# Editing a helical minibinder against methylmalonyl-CoA epimerase

The starting design was an 81-residue minibinder that laid its second helix across a bacterial methylmalonyl-CoA epimerase, with the first and third helices making contact on either side. All structures and binding effects described here came from computation, not experiment.

Target sequence: MVKKVDHIAIAVKDIEQATTFYKQLGLDVSAVEEVPDQKVRVAFIPIGETHIELVEPMSKDSPISAFLEKRGEGLHHICLETDQIDHTVEHLQEQGVRMIDKSPRTGSRQTRIAFVHPKANAGVLTELVEHPDDKQSH

Starting binder: GDRDEDSEDDKEELRAIKRLMALLEEEEDGYYLWQLMFIMMKRMRRVRSKKVKKILEKIYEKFQKKLRKEKKRKKKKKKKD

Predicted complex (target, then binder):
């Protein structure tokens, strides 16, 4: 069952400049985080139970840099939270939905994720996420 | 723990990456190419085996070279026009 929008990821050329609009709306913007393994910088803008994620390439060989060259700044993907990702993915496949991931994969911070092909959702790259129970380390 | 499941986890990630490769080859106009490559990079991070990671890096480089090749063809066509 999909519960909510987890985040909306927007590819930008300059995070600091891109945050201006959100600050003008009165929103809080996180500190910029570097993710060298993915060659990006990210900032988070919490809005209720969801957030906007701004993604800036760290280098020319980042997929985000090439995305910006091809498509310009804008929506990169949306992420929808489900509490039953295995069932959700199986159900979508049964309905003939074009999946990038035919089974959930491990994501960051112990999440489980699956990507839906953008052609299945009007050209929008859609990520499904299931968040873990936070009590695992204790 | 899942520390020593690298053989089975790597097999699952390799299967997922093979599917990504097939999708990348189907991407004729390149509109979704770099979103797929973004996912590819996320998969490469998860792989623990040095051998499998090397294979994935070669695949990544192959598609980047393919893109540079397409850029050269477009420049050549433009110059001819």

In the middle of the interface, the binder's Phe38 rested against target Ile64, His76 and His77, while its Ile39 met target Ile100, Phe115 and Leu125. Each round edited the incumbent, the best binder so far, and was judged against it.

## Helix 2 and the surface around target Ile100

Round 1 tried p.Gly30Ala, best thought of as a large downgrade to predicted binding. Binder Gly30, at the start of helix 2, had only grazed target Lys70, and the variant could not be placed reliably. The position may need glycine's small size or backbone freedom, but the contacts did not explain the loss.

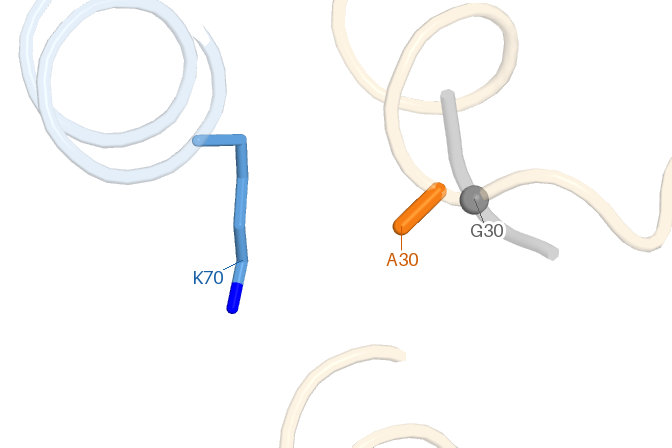
The p.Gly30Ala edit beside target Lys70, with the old side chain in gray, the new one in orange and target residues in blue. Throughout, dashed lines are the polar contacts of just the one model drawn; the discussion ignores those that don't recur across predictions.

Once p.Tyr31Val was introduced in round 2, the predicted interaction weakened. Binder Tyr31 had leaned on target Arg71 and hydrogen-bonded to it through both side chain and backbone. Valine lacks the ring and hydroxyl, which may have mattered in this setting, although the variant's placement was too uncertain to tell.

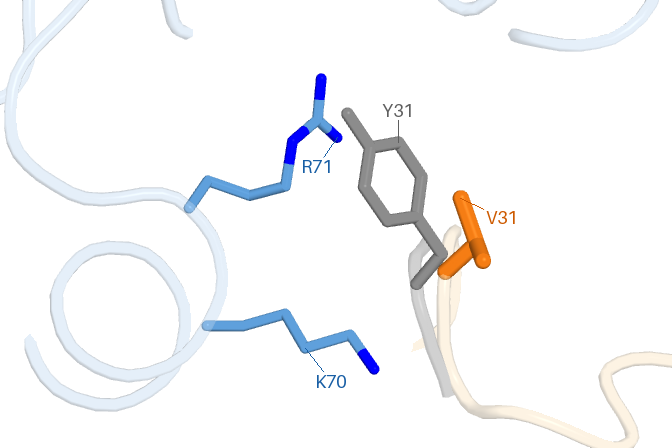
The p.Tyr31Val edit with target Lys70 and Arg71.

For p.Ile39Leu in round 3, the computed call was weaker binding. Leucine kept the binder's contacts with target Ile100 and Phe115 but lost Leu125, and binder Gln35 no longer lay against target His76. Since the two isomers are similarly hydrophobic, the position of the branch probably mattered.

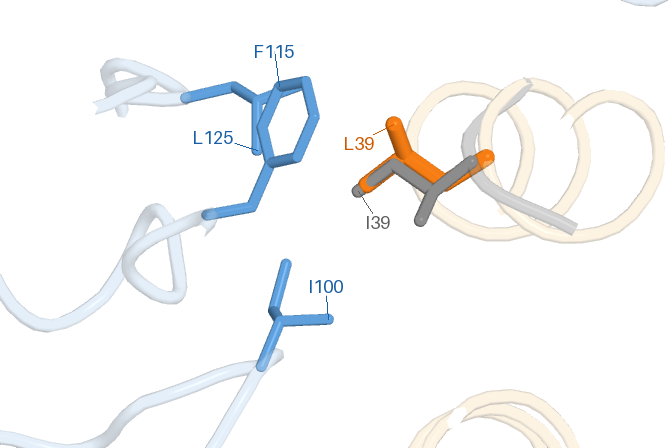
The p.Ile39Leu edit among target Ile100, Phe115 and Leu125.

Round 4's p.Leu20Asn variant, modelled with the target, appeared to be a much weaker binder. Leu20, on binder helix 1, had rested on target Ile100, and no dependable arrangement emerged without it. A polar amide is presumably a poor cover for that hydrocarbon side chain.

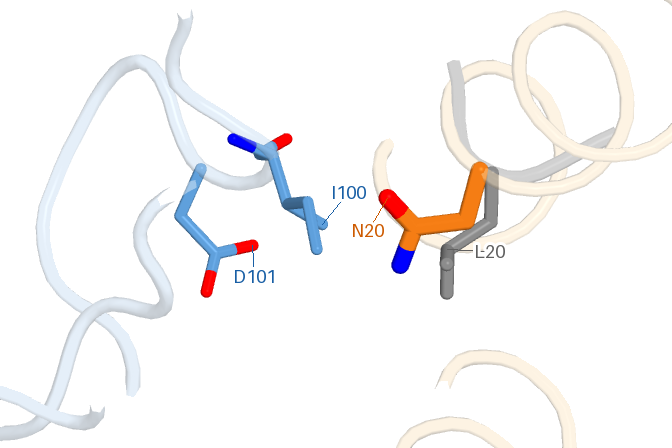
The p.Leu20Asn edit near target Ile100 and Asp101.

In round 5, the model's verdict on p.Ala16Glu, p.Ile39Phe and p.Arg45His was severely impaired binding. Binder Ala16 had touched target Arg105, Ile39 had occupied the hydrophobic patch, and Arg45 had formed a salt bridge with target Asp37. A phenyl ring might crowd the patch, but with simultaneous edits and an unresolved placement, the cause stayed open.

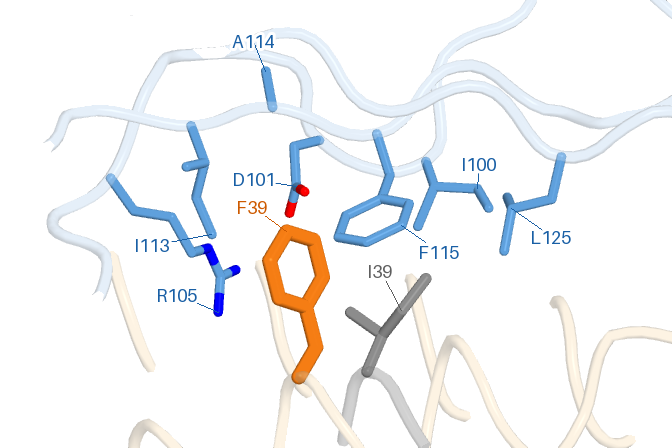
The p.Ile39Phe edit with target residues including Ile100, Ile113, Phe115 and Leu125.

Think of round 6, which combined p.Leu23Glu, p.Ile39Tyr and p.Arg43Lys, as a steep predicted downgrade. Binder Leu23 and Ile39 had both covered target Ile100, while Arg43 had paired with target Asp101. The variant found no trustworthy position. Lysine preserved the positive charge, so the new carboxylate and bulky phenol beside a hydrophobic surface were the likelier suspects, though neither was tested alone.

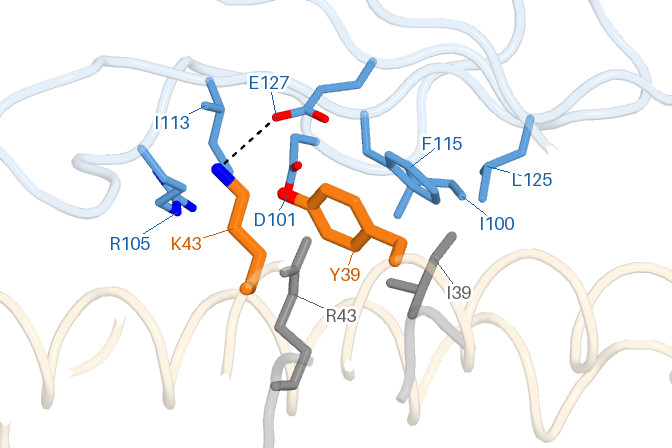
The p.Ile39Tyr and p.Arg43Lys edits with target residues including Ile100, Asp101, Arg105 and Phe115.

With p.Glu12Val, p.Arg19Asn and p.Arg43Met in place in round 7, the modelled interaction weakened. Binder Val12 and Met43 still touched target Arg105, but the salt bridges from position 12 to Arg105 and from position 43 to target Asp101 disappeared. Binder Asn19 stayed against target Lys102 without arginine's hydrogen bond to the target's Met99 backbone. The combined loss of polar contacts may have been responsible.

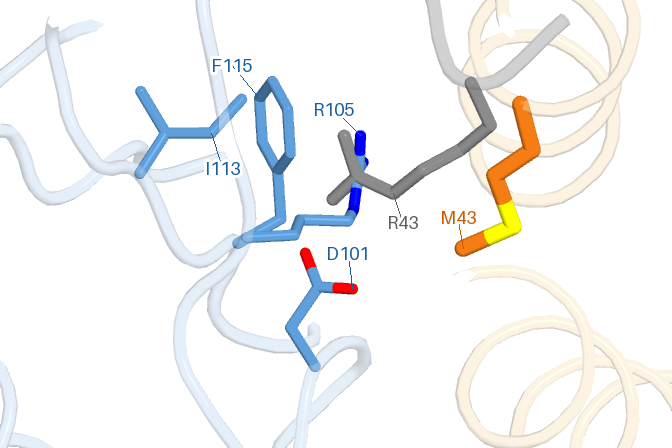
The p.Arg43Met edit with target Asp101, Arg105, Ile113 and Phe115.

## The target's Asp61 loop and adjoining helix

The prediction for p.Gln64Met in round 8 was improved binding, making this variant the incumbent. On binder helix 3, glutamine had scarcely reached target Asp61, whereas methionine settled against it, perhaps because its flexible, nonpolar chain fitted the loop better. Elsewhere, binder Arg46 gained a hydrogen bond to the backbone of target Gly107, and binder Glu12 lost its salt bridge to target Arg105.

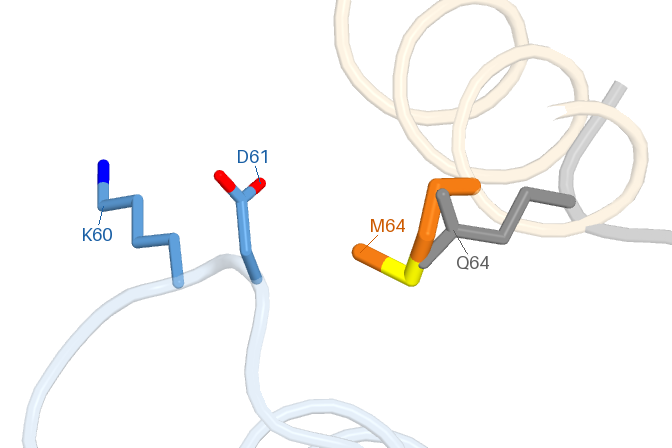
The p.Gln64Met edit beside target Lys60 and Asp61.

Modelled in complex, the round 9 variant with p.Tyr31Val, p.Tyr32Val and p.Trp34Ser looked like a stronger binder, and all three edits were carried forward. Binder Val31 gave up hydrogen bonding to target Arg71 but nestled against Phe67, Lys70 and Arg71. Binder Val32 kept only target Pro118, and Ser34 retained target Ala66 and Phe67 while releasing Pro63, which binder Phe38 picked up.

Shrinking these aromatics together may have let helix 2 seat differently. Since p.Tyr31Val alone had fared worse on the starting design, its effect seemed to depend on the surrounding sequence.

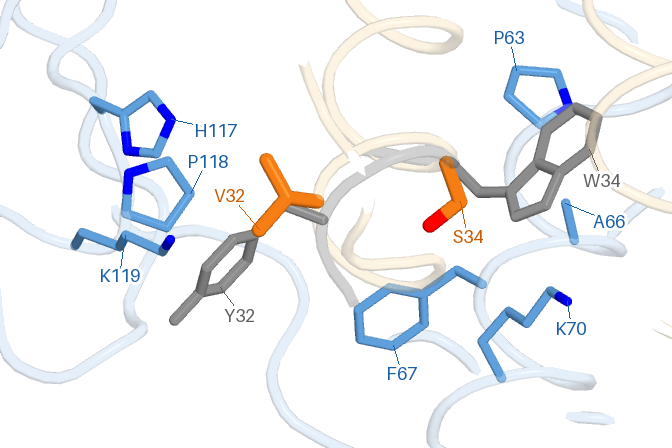
The p.Trp34Ser and p.Tyr32Val edits with target residues including Pro63, Ala66, Phe67 and Pro118.

For round 10's p.Ser34Asp, p.Leu67Gln and p.Arg68Leu, the model returned greatly impaired binding. Binder Asp34 added a salt bridge to target Lys70 and a hydrogen bond to the backbone of target Phe67. On helix 3, however, Gln67 largely lost leucine's hold on target Ala66 and Lys70, and Leu68 abandoned arginine's contacts with target Lys60 and Glu69. Those losses, or the cost of partly burying aspartate, may have outweighed the new bonds.

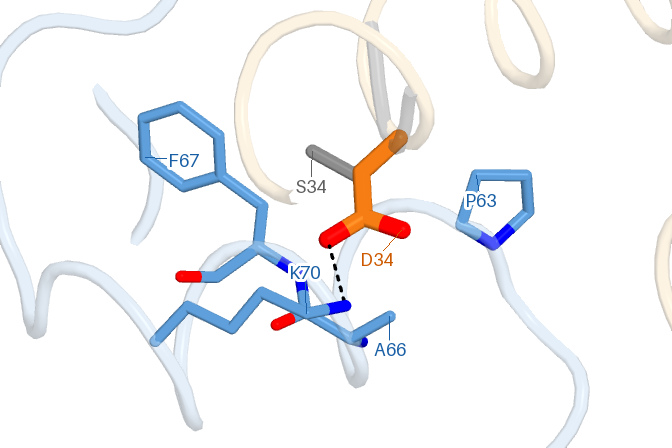
The p.Ser34Asp edit with target Pro63, Ala66, Phe67 and Lys70.

## The middle and far end of helix 2

Round 11's p.Arg45Met can be read as a neutral edit for predicted binding, and it was not kept. In this incumbent, binder Arg45 lay against target Asp37 without a salt bridge. Methionine made the same contact, suggesting that the positive charge contributed little.

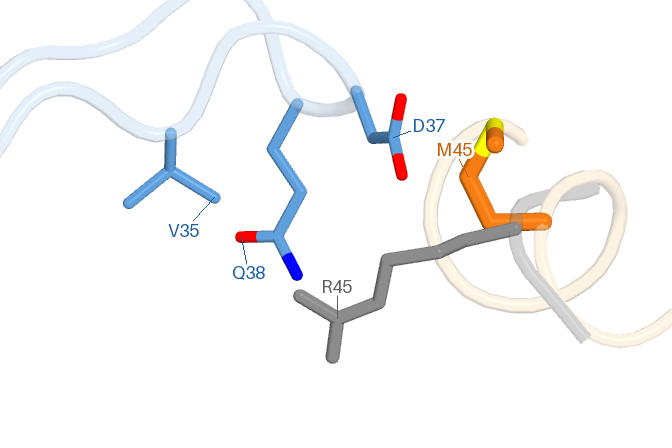
The p.Arg45Met edit near target Val35, Asp37 and Gln38.

After p.Ile39Val in round 12, the computed interaction persisted about unaltered, so isoleucine stayed. Binder Val39 touched target Ile100 and Phe115 and regained Leu125, which had slipped away in round 9, while binder Gln35 shifted from target His76 toward Pro118 and Gly123. Valine branches at the beta carbon, as isoleucine does, which may explain why it was tolerated where leucine had not been.

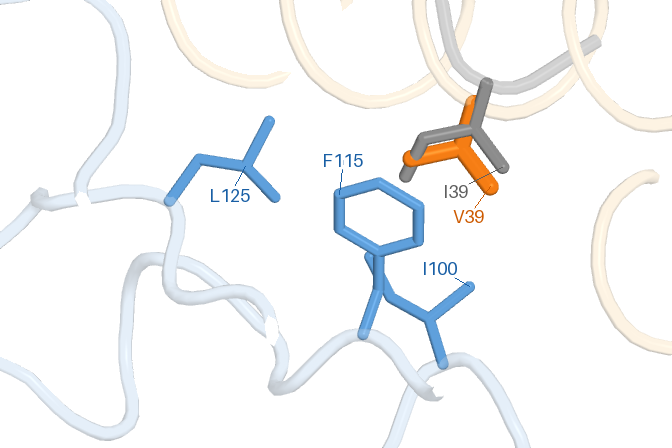
The p.Ile39Val edit among target Ile100, Phe115 and Leu125.

Round 13 brought p.Arg19Asn, p.Met41Leu and p.Arg43Ile, and the predicted call was stronger binding, giving a new incumbent. Binder Asn19 lost hydrogen bonds to the target's Met99 and Ile100 backbone but removed a positive charge near Lys102. Binder Leu41 kept methionine's contacts with target Gln38, Lys39 and Pro63. Binder Ile43 sacrificed the salt bridge to target Asp101 and stayed against Arg105, now without a like charge. Binder Glu12 and Arg46 also gained hydrogen bonds to target Thr106.

Reduced repulsion was plausible, but could not be the whole story: round 7 had removed the same arginines and fared worse, albeit while also replacing Glu12.

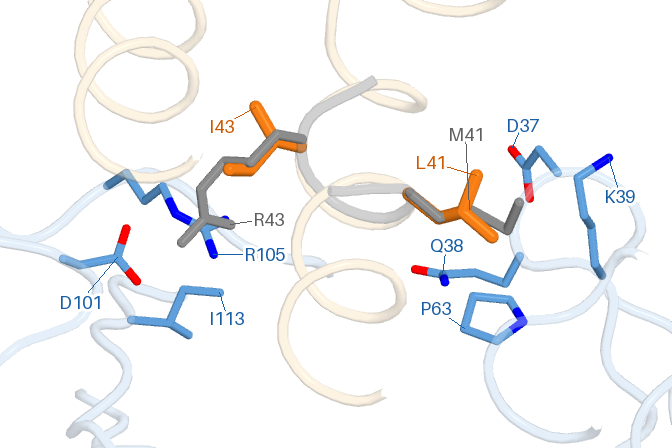
The p.Met41Leu and p.Arg43Ile edits with target residues including Gln38, Lys39, Pro63, Asp101 and Arg105.

The p.Arg46Glu variant of round 14 came out of modelling as an apparently weaker binder. Binder Arg46 had hydrogen-bonded to the backbone of target Thr106 and Gly107. Glutamate, which cannot donate such bonds to carbonyl oxygens, merely touched Gly107. Binder Glu12 also let go of target Arg105 and Thr106, so the effect seemed to extend beyond the edited residue.

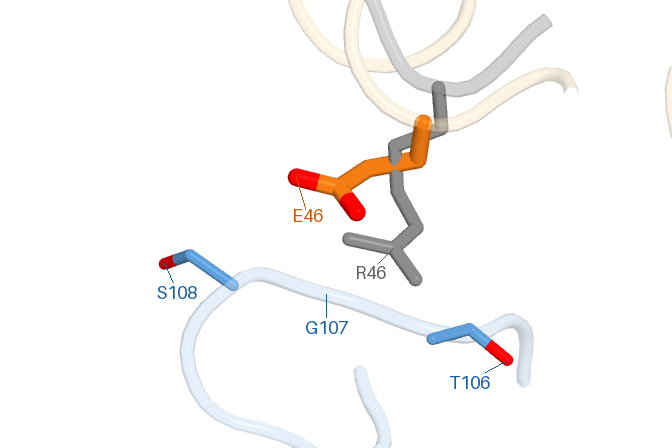
The p.Arg46Glu edit beside target Thr106, Gly107 and Ser108.

## Around the rim of the interface

In round 15, the model reported essentially unaltered binding for p.Arg45Ser, p.Glu61Lys and p.Lys71Ala, which were not retained. Binder Ser45 still touched target Asp37 but lacked the salt bridge that arginine had by then regained, and binder Ala71 lost lysine's bridge to target Glu69. Binder Lys61 removed a negative charge near target Asp61 without forming a lasting contact. Either these charges mattered little or their effects cancelled.

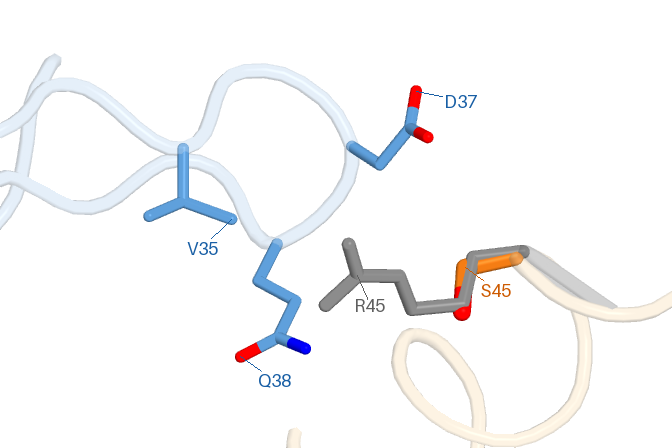
The p.Arg45Ser edit near target Val35, Asp37 and Gln38.

Think of p.Tyr60Phe, in round 16, as neutral for predicted binding, with the incumbent unchanged. The ring on binder helix 3 still lay against target Lys39 and Pro63, but the hydrogen bond to the target's Asp61 backbone went with the hydroxyl. That bond appeared dispensable.

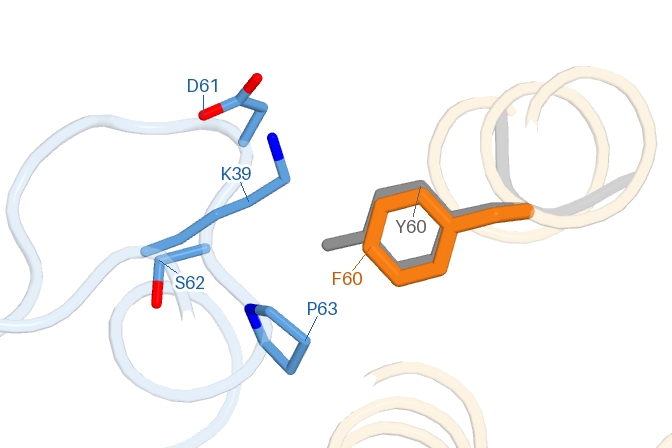
The p.Tyr60Phe edit with target Lys39, Asp61, Ser62 and Pro63.

When p.Ala16Asn, p.Met37Ile and p.Asp81Gln were introduced in round 17, the predicted interaction weakened. Binder Ala16 had only skimmed the target, whereas asparagine pressed on target Asp101 and hydrogen-bonded to Lys102 and Ser103. Meanwhile binder Glu12 lost target Arg105 and Thr106. Binder Ile37 touched target Pro63 as methionine had, and binder position 81 stayed clear of the interface. The contacts did not single out a cause.

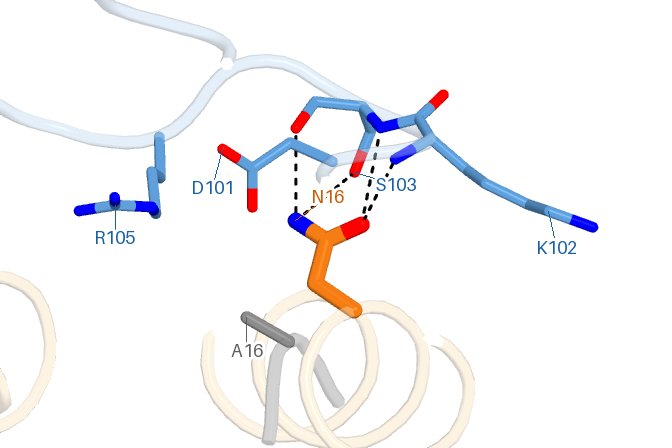
The p.Ala16Asn edit with target Asp101, Lys102, Ser103 and Arg105.

For p.Ala16Asn, p.Arg45Ser and p.Tyr60Phe in round 18, the computed call was little change, and the incumbent stood. Binder Asn16 again bonded to the backbone of target Lys102 and Ser103 as Glu12 disengaged. Binder Ser45 and Phe60 gave up their polar links to target Asp37 and Asp61, respectively. Asn16 was tolerable here, hinting that p.Met37Ile had been round 17's liability, though that edit was never isolated.

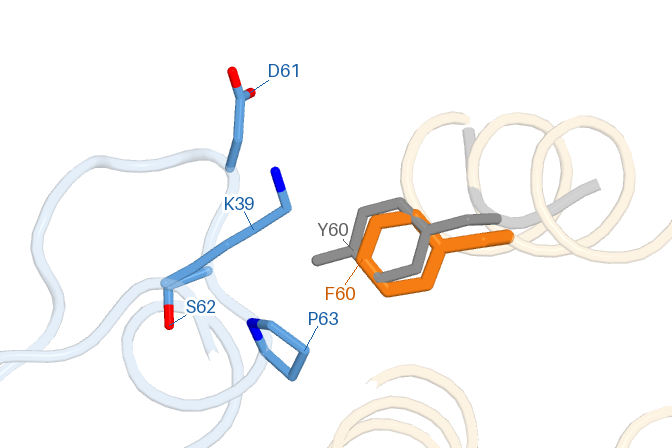
The p.Tyr60Phe edit with target Lys39, Asp61, Ser62 and Pro63.

## What the target wanted

The best design overall came from round 13 and carried p.Arg19Asn, p.Tyr31Val, p.Tyr32Val, p.Trp34Ser, p.Met41Leu, p.Arg43Ile and p.Gln64Met. It was predicted to bind far better than the start, with a confidently modelled interface.

Final binder: GDRDEDSEDDKEELRAIKNLMALLEEEEDGVVLSQLMFIMLKIMRRVRSKKVKKILEKIYEKFMKKLRKEKKRKKKKKKKD

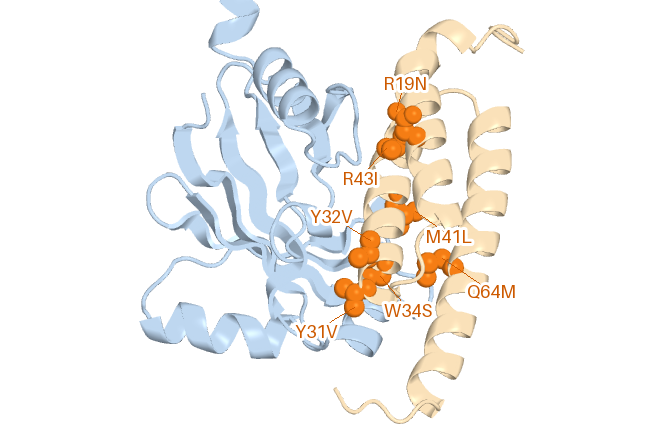
The whole final complex, with the target in pale blue, the binder in pale orange and side chains that differ from the start as orange spheres.

The predictions favored hydrophobic cover for target Ile100, Phe115 and Leu125: leucine at binder position 20 and a beta-branched isoleucine or valine at 39, alongside Leu23 and Leu36. Binder Gln35 and Phe38, never edited, held the area around target His76. Near the start of helix 2, the models preferred Gly30 and, as a set, the smaller Val31, Val32 and Ser34.

Farther out, they favored arginine at binder position 46 for the target's Thr106 and Gly107 backbone, and methionine over glutamine at 64, although its contact with target Asp61 did not persist. Binder Asn19, Leu41 and Ile43 were supported only as a group. The charge at 45 and the hydroxyl at 60 seemed optional.

The predictions argued against alanine at binder position 30, asparagine at 20, leucine at 39 and glutamate at 46. Less certainly, because these changes came in combinations, they discouraged aromatics at 39, a charge at 23, and trading the helix 3 contacts of Leu67 and Arg68 for a salt bridge at 34.